Interviewer: The target is an antibiotic biosynthesis monooxygenase family protein from Bacillaceae: MYYHIAYGTKDFLQTLMKKYENEQGDFYLLEGHEDSVLLHKTSNETLFESGHTYEVIEESGGFEGANFIVFNNIPVSSEGRPVFEDRFKQRAGLVEKEPGCAGLLILRPKDTETYIISSMWVDERDFEAWKESKSYEKAHKGKGTSEGLPQTIFTGKPFLRSFHLEQKAEK

The starting nanobody, numbered sequentially, is: QVQLQESGGGLVQAGGSLRLSCAASGNVSIIIGMGWYRQAPGKEREFVAGILFDITSYADSVKGRFTISRDNAKNTVYLQMNSLKPEDTAVYYCAALGIIIWMLYWGQGTQVTVSS

Structure prediction before any mutation:
Amino acid sequence: MYYHIAYGTKDFLQTLMKKYENEQGDFYLLEGHEDSVLLHKTSNETLFESGHTYEVIEESGGFEGANFIVFNNIPVSSEGRPVFEDRFKQRAGLVEKEPGCAGLLILRPKDTETYIISSMWVDERDFEAWKESKSYEKAHKGKGTSEGLPQTIFTGKPFLRSFHLEQKAEK
Amino acid sequence: QVQLQESGGGLVQAGGSLRLSCAASGNVSIIIGMGWYRQAPGKEREFVAGILFDITSYADSVKGRFTISRDNAKNTVYLQMNSLKPEDTAVYYCAALGIIIWMLYWGQGTQVTVSS
Repeated sequence: MYYHIAYGTKDFLQTLMKKYENEQGDFYLLEGHEDSVLLHKTSNETLFESGHTYEVIEESGGFEGANFIVFNNIPVSSEGRPVFEDRFKQRAGLVEKEPGCAGLLILRPKDTETYIISSMWVDERDFEAWKESKSYEKAHKGKGTSEGLPQTIFTGKPFLRSFHLEQKAEK
Repeated sequence: QVQLQESGGGLVQAGGSLRLSCAASGNVSIIIGMGWYRQAPGKEREFVAGILFDITSYADSVKGRFTISRDNAKNTVYLQMNSLKPEDTAVYYCAALGIIIWMLYWGQGTQVTVSS
């Protein structure tokens, strides 16, 4: 099962979603602050002229009831992939134990080095409440998250993107 | 939620040893790395030692004197501090790296004081 991801403005991606309205699979349009994304969940090859393809290695819950989506983008070397993925084999059911979390999605890149760890939330306030539960640690004014921890399996700095679910078409 | 609890700090003479412990509790399944940071009065918090997946790293100032180890069954990391110097005096903070967002969880800290 794949997630094919196209990137662009909301208007452009809405035209793609209409263009492919008769195609099989689930489509999700996610609106971000900078860029938006169109996800196509299918077992078929990509319909998109550009973008990236991801293989689903873990999916817990889903987009049902979700309105706020966070992507944690983690560049991992080819040599580091087995070590990175082994961590998750022992941790099934990770995210459904958090209030307001609708799901977790772990995506292996097929054409890049960057994994996507996606958390799916009922709404943005649930994600913010989860983040705020860590406010005690923020008061310690520690420098650089992960700074100094061994980073040898990562080929770049991880980064977050967040989105609101704008439109969906499930077939 | 993840909570971190440090223990093992105290007062020790120069040349002595201490062993710090940090136990993680709550949703520990999202933790991919753990380590130690320290903050001396008037200074910025600095990295001391850490484990990410089975790979360890140390600050240059503690290499050969400090050893980090982990007990996965207890979700606990340890910092064995040998040949302590007065400049090692600081509050030592346990930290854990989460996978959902790329941020550290922090403990409350434990004081280590090394007298001359």

Designer: All structures and binding outcomes here are computed predictions, not measurements.

Interviewer: What does the first candidate, I55V in CDR2, do?

Designer: Predicted binding is about the same. The binder's Ile55 rests on the target's Pro150, while the shorter valine only grazes it, so that contact seems to contribute little. The starting design stays.

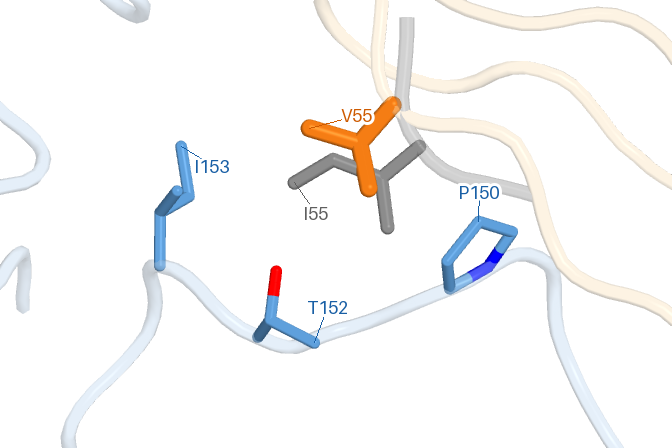
I55V near target Pro150, Thr152 and Ile153, with the old side chain gray, the new one orange and target residues blue. Only one of the repeated predictions is pictured each time, with dashes for its possible hydrogen bonds; only those that persist from model to model count as bonds in the text.

Interviewer: And I100K, in CDR3?

Designer: The modelled interaction gets weaker. Ile100 lies against the target's Val95 and Trp130, and its backbone hydrogen-bonds to Asn72. Lysine yields no reliable binding arrangement, perhaps because this greasy site needs a nonpolar partner.

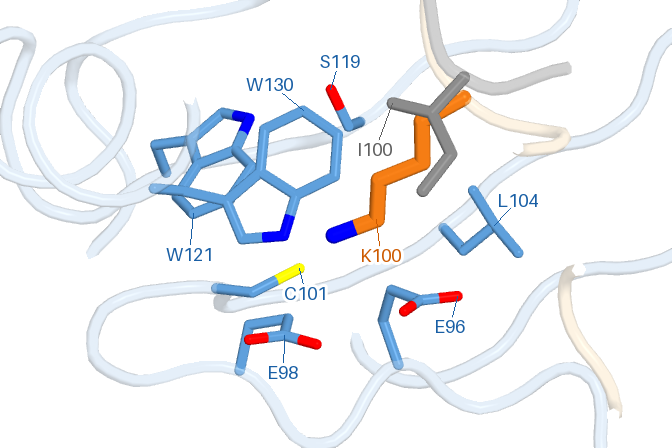
I100K with target Leu104, Ser119 and Trp130.

Interviewer: What about L52Q+I99N, spanning CDR2 and CDR3?

Designer: It underperforms in silico. Leu52 covers the target's Pro150 and Phe154, and Ile99 sits among Ile74, Phe84, Phe88 and Ile117. With both made polar, the placement becomes uncertain. Lost hydrophobic contact is a likely cause, though neither swap is tested alone.

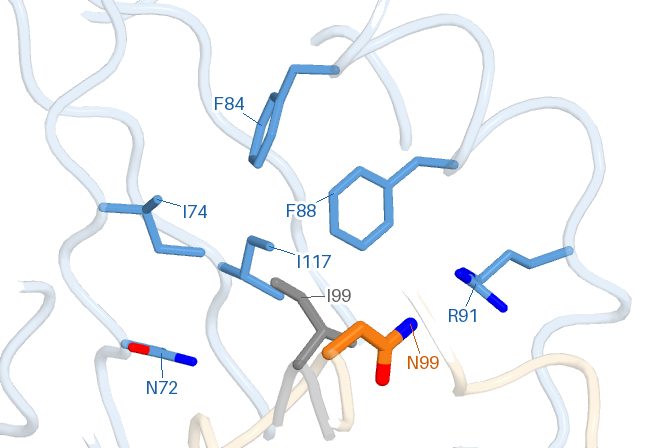
I99N with target Ile74, Phe84, Phe88 and Ile117.

Interviewer: How does M34W+L52H fare?

Designer: The predicted effect is neutral. In CDR1, Met34 only brushes the target's Leu149, and tryptophan finds no lasting partner. His52 keeps the target's Pro150 but leaves Phe154, which suggests that contact is dispensable. Neither swap is kept.

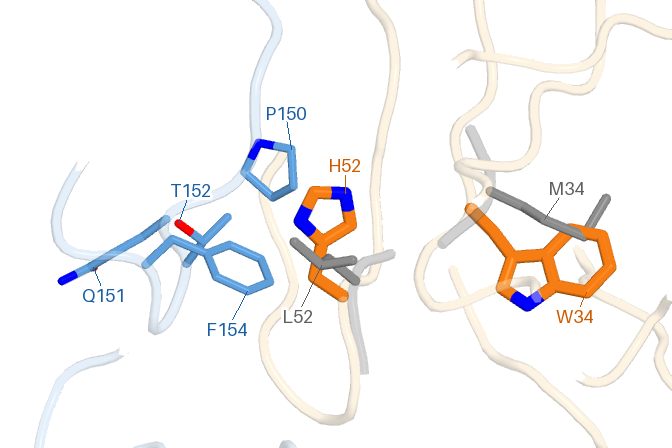
M34W+L52H with target Pro150 and Phe154.

Interviewer: What happens with I31W, in CDR1?

Designer: Predicted binding hardly moves. Both side chains merely skim the target's Arg87, so the extra bulk adds no real contact.

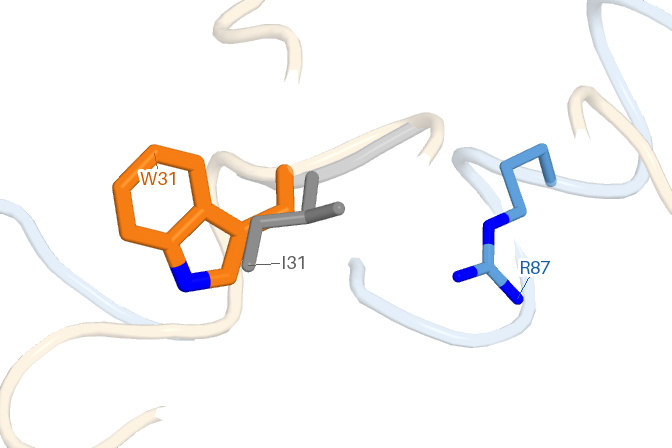
I31W beside target Arg87.

Interviewer: And Y105I, in CDR3?

Designer: It performs about equally in silico. Tyr105 leans on the target's Lys134, whereas isoleucine meets Tyr136, apparently an even trade.

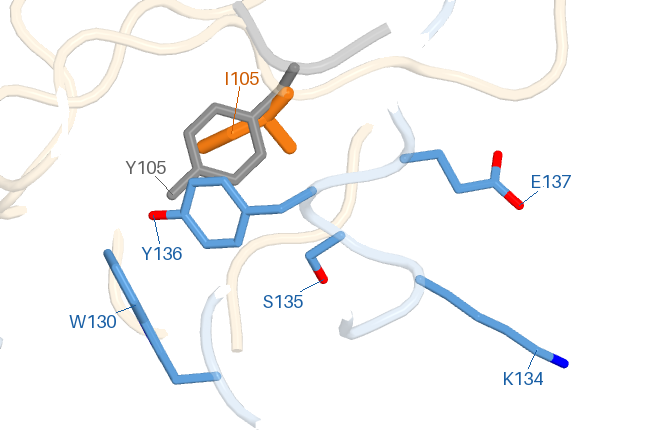
Y105I with target Lys134 and Tyr136.

Interviewer: What does I51E+L52V do to CDR2?

Designer: The modelled interaction is essentially unchanged. The binder's position 51 stays on the fringe, which may explain why a charge is tolerated. Val52 keeps the target's Pro150 and exchanges Phe154 for Leu149. The starting design is still the best design so far.

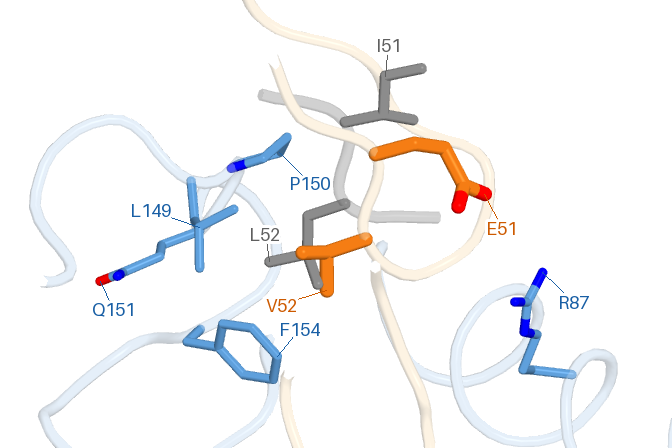
I51E+L52V with target Leu149, Pro150 and Phe154.

Interviewer: Next door, what about F53L?

Designer: Predicted binding is stronger. Leucine retains phenylalanine's contacts with the target's Val83, Phe84, Arg87 and Ile153, but gives up Phe154. The smaller hydrophobic side chain may fit more comfortably, although the contacts alone don't explain the gain. This becomes the best design so far.

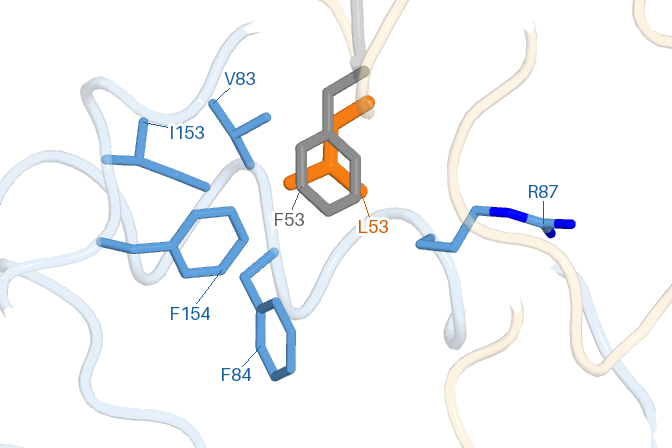
F53L with target Val83, Phe84, Arg87, Ile153 and Phe154.

Interviewer: What does I100S do on that background?

Designer: The predicted effect is strongly negative. Ile100 now lies against the target's Ser119 and Trp130, and serine leaves the binder without a dependable placement. Together with the lysine result, this suggests the site wants hydrophobic bulk.

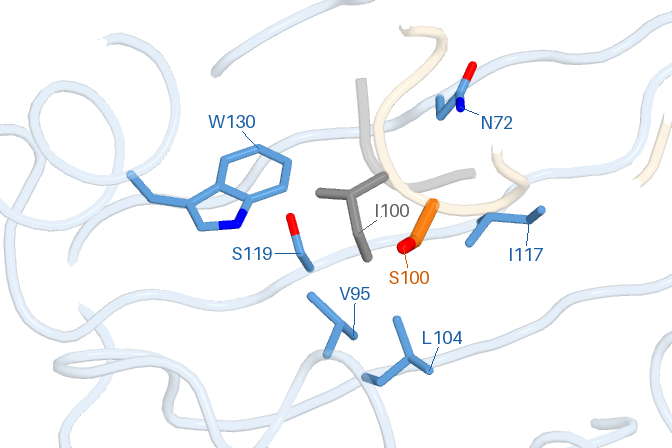
I100S with target Ser119 and Trp130.

Interviewer: And I51P?

Designer: Predicted binding is weaker. Ile51 only grazes the target's Leu149 and Pro150, and proline just brushes Arg87. However, the binder shifts, and its framework residues Arg45 and Phe47 lose the target's His140 and Gly148, respectively. Since glutamate was tolerated here, proline's backbone constraint is the likelier problem.

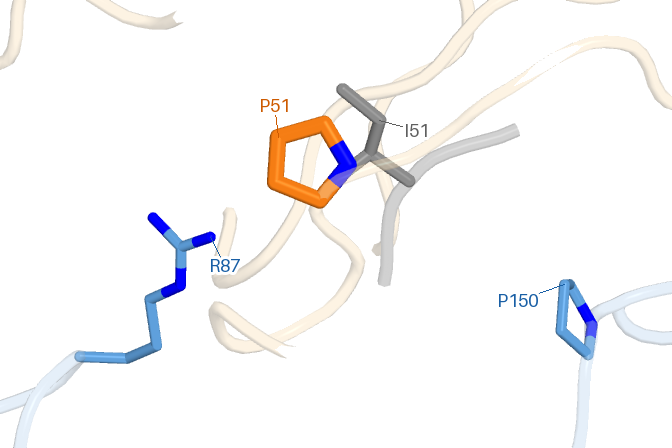
I51P with target Arg87 and Pro150.

Interviewer: Back in CDR1, how does S29F do?

Designer: It outperforms the best design so far in silico. Ser29 touches only the target's Arg91, while phenylalanine also reaches Phe88, Leu94, Leu104 and Ile106. The ring appears to fill a hydrophobic patch that serine leaves unused. Phe29 is carried forward with Leu53.

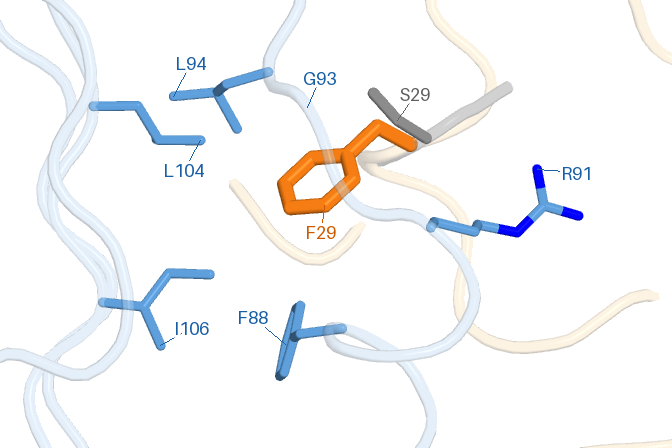
S29F with target Phe88, Arg91, Leu94, Leu104 and Ile106.

Interviewer: What about W102Y, in CDR3?

Designer: The modelled interaction gets much weaker. Trp102 spans the target's Ile74, Phe154 and Pro158. Tyrosine hydrogen-bonds to Gln151 but no longer reaches Ile74, and the binder's Tyr37, Leu53 and Leu97 also lose contacts. The larger indole is probably needed to fill this site.

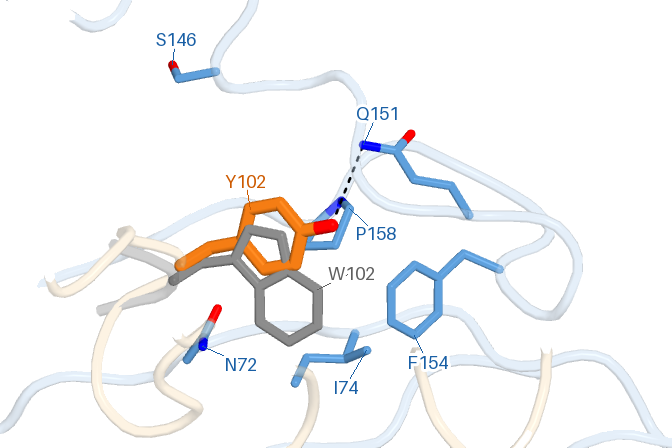
W102Y with target Ile74, Gln151, Phe154 and Pro158.

Interviewer: And the pair I55R+I101T?

Designer: The predicted effect is positive. Arg55 keeps the target's Pro150 and adds contact with Ile153, a salt bridge to Glu79 and a hydrogen bond to Thr152. In CDR3, Thr101 preserves isoleucine's contacts with the target's Phe127, Trp130, Lys131 and Leu160, and hydrogen-bonds to Lys134. Both add polar bonds without sacrificing packing, so either could be responsible. Both join the best design so far.

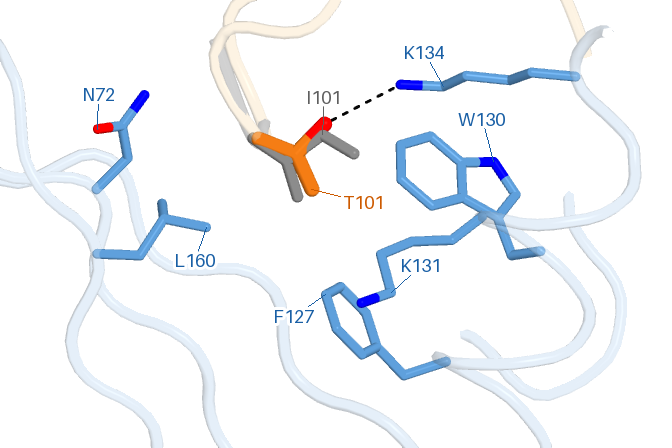
I101T with target Phe127, Trp130, Lys131, Lys134 and Leu160.

Interviewer: What does D54E do, in CDR2?

Designer: Predicted binding weakens. Asp54 touches the target's Val83, but the longer glutamate holds no stable contact, and the binder's Thr101 loses its bond to the target's Lys134. The charge is unchanged, so side-chain length may matter.

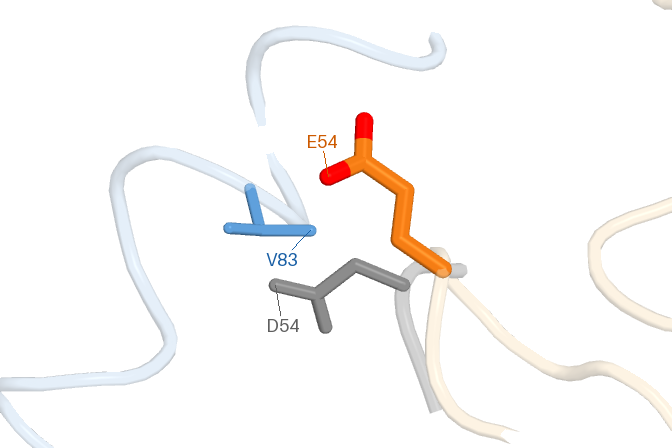
D54E beside target Val83.

Interviewer: How about G35Y+R55L?

Designer: It underperforms badly in silico. Tyr35 rests on the target's Leu149, which glycine scarcely reaches, but Leu55 retains only Pro150. The binder's Val28 and Phe29 also lose their backbone bonds to the target's Arg87. Either the missing arginine or tyrosine's bulk could be the cause.

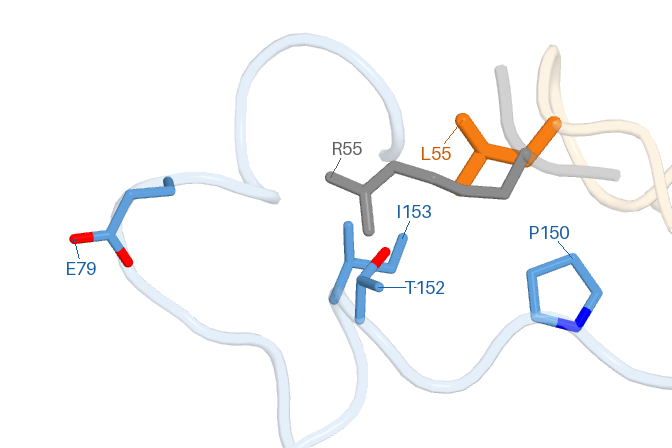
R55L with target Glu79, Pro150, Thr152 and Ile153.

Interviewer: And F29H+D54N?

Designer: Predicted binding is far weaker. Phe29 nestles against the target's Phe88, Gln90, Ala92, Leu94 and Leu104, while Asp54 meets Val83. The candidate has no trustworthy placement. The more polar histidine may suit that patch poorly, but its effect can't be separated from asparagine's.

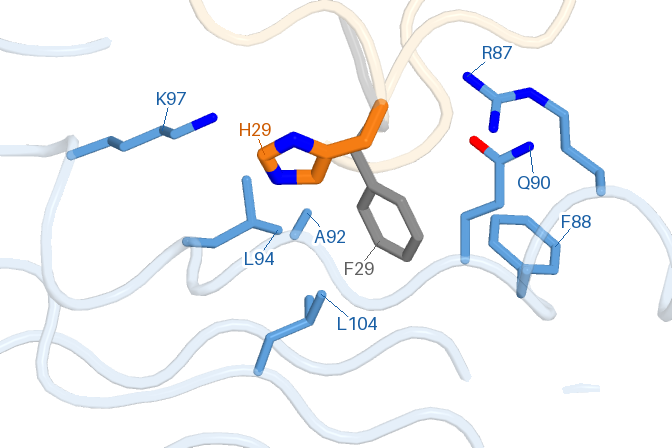
F29H, laid onto the earlier design's pose, with target Phe88, Gln90, Ala92, Leu94 and Leu104.

Interviewer: What comes of I32L+R55I?

Designer: The modelled interaction gets much weaker. In CDR1, Leu32 keeps isoleucine's contact with the target's Phe84 and adds Arg87. Ile55 holds Pro150 but loses Glu79, Thr152 and Ile153. Both candidates that remove Arg55 fall sharply, which points to its value, although each carries a second swap.

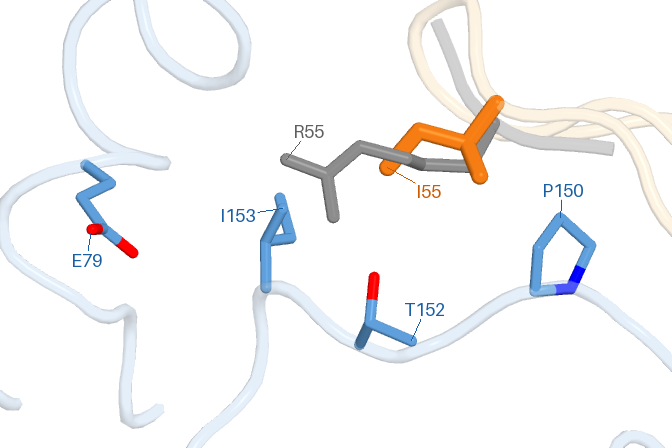
R55I with target Glu79, Pro150, Thr152 and Ile153.

Interviewer: And V28K, in CDR1?

Designer: The predicted effect is negative. Val28's backbone hydrogen-bonds to the target's Arg87, whereas Lys28 lies against Glu98. The binder's Asn27 loses the target's Leu94 and Glu98, so lysine seems to disturb the loop's seating.

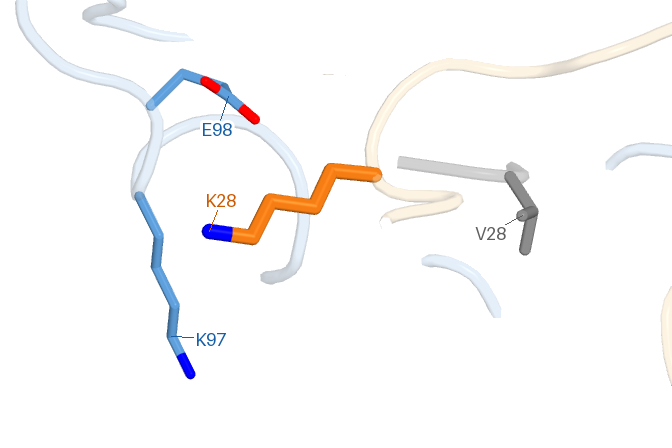
V28K with target Lys97 and Glu98, the old binder laid onto the new pose.

Interviewer: Which design is best overall?

Designer: The one carrying S29F+F53L+I55R+I101T. Its predicted binding is far stronger than the starting design's, and its interface is modelled with confidence. Its sequence is: QVQLQESGGGLVQAGGSLRLSCAASGNVFIIIGMGWYRQAPGKEREFVAGILLDRTSYADSVKGRFTISRDNAKNTVYLQMNSLKPEDTAVYYCAALGIITWMLYWGQGTQVTVSS

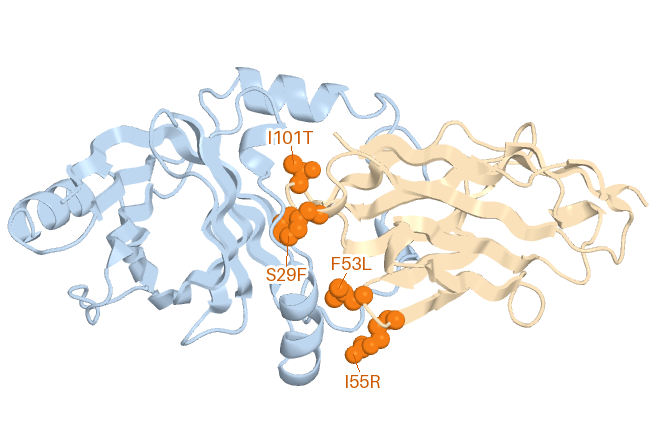
The final complex, with the target pale blue, the binder pale orange and side chains that differ from the start as orange spheres.

Interviewer: What does this target want from a binder?

Designer: The predictions favor a hydrophobic core from CDR3: Ile99 among the target's Ile74, Phe84 and Phe88, Ile100 against Trp130, and Trp102 across Ile74, Phe154 and Pro158. They also favor the binder's Phe29 on the target's patch around Phe88 and Leu94, and leucine over phenylalanine at binder position 53.

Around that core, they favor polar bonds that preserve packing: Arg55 reaching the target's Glu79 and Thr152, paired with Thr101 reaching Lys134. Binder positions 31 and 105 tolerate the swaps tried, as does 52 with histidine or valine.

They argue against polar or charged residues at binder position 100, a smaller ring at 102, proline at 51, glutamate at 54 and lysine at 28. Making 29 or 99 more polar, or removing Arg55, also looks costly, though that evidence comes only from paired swaps.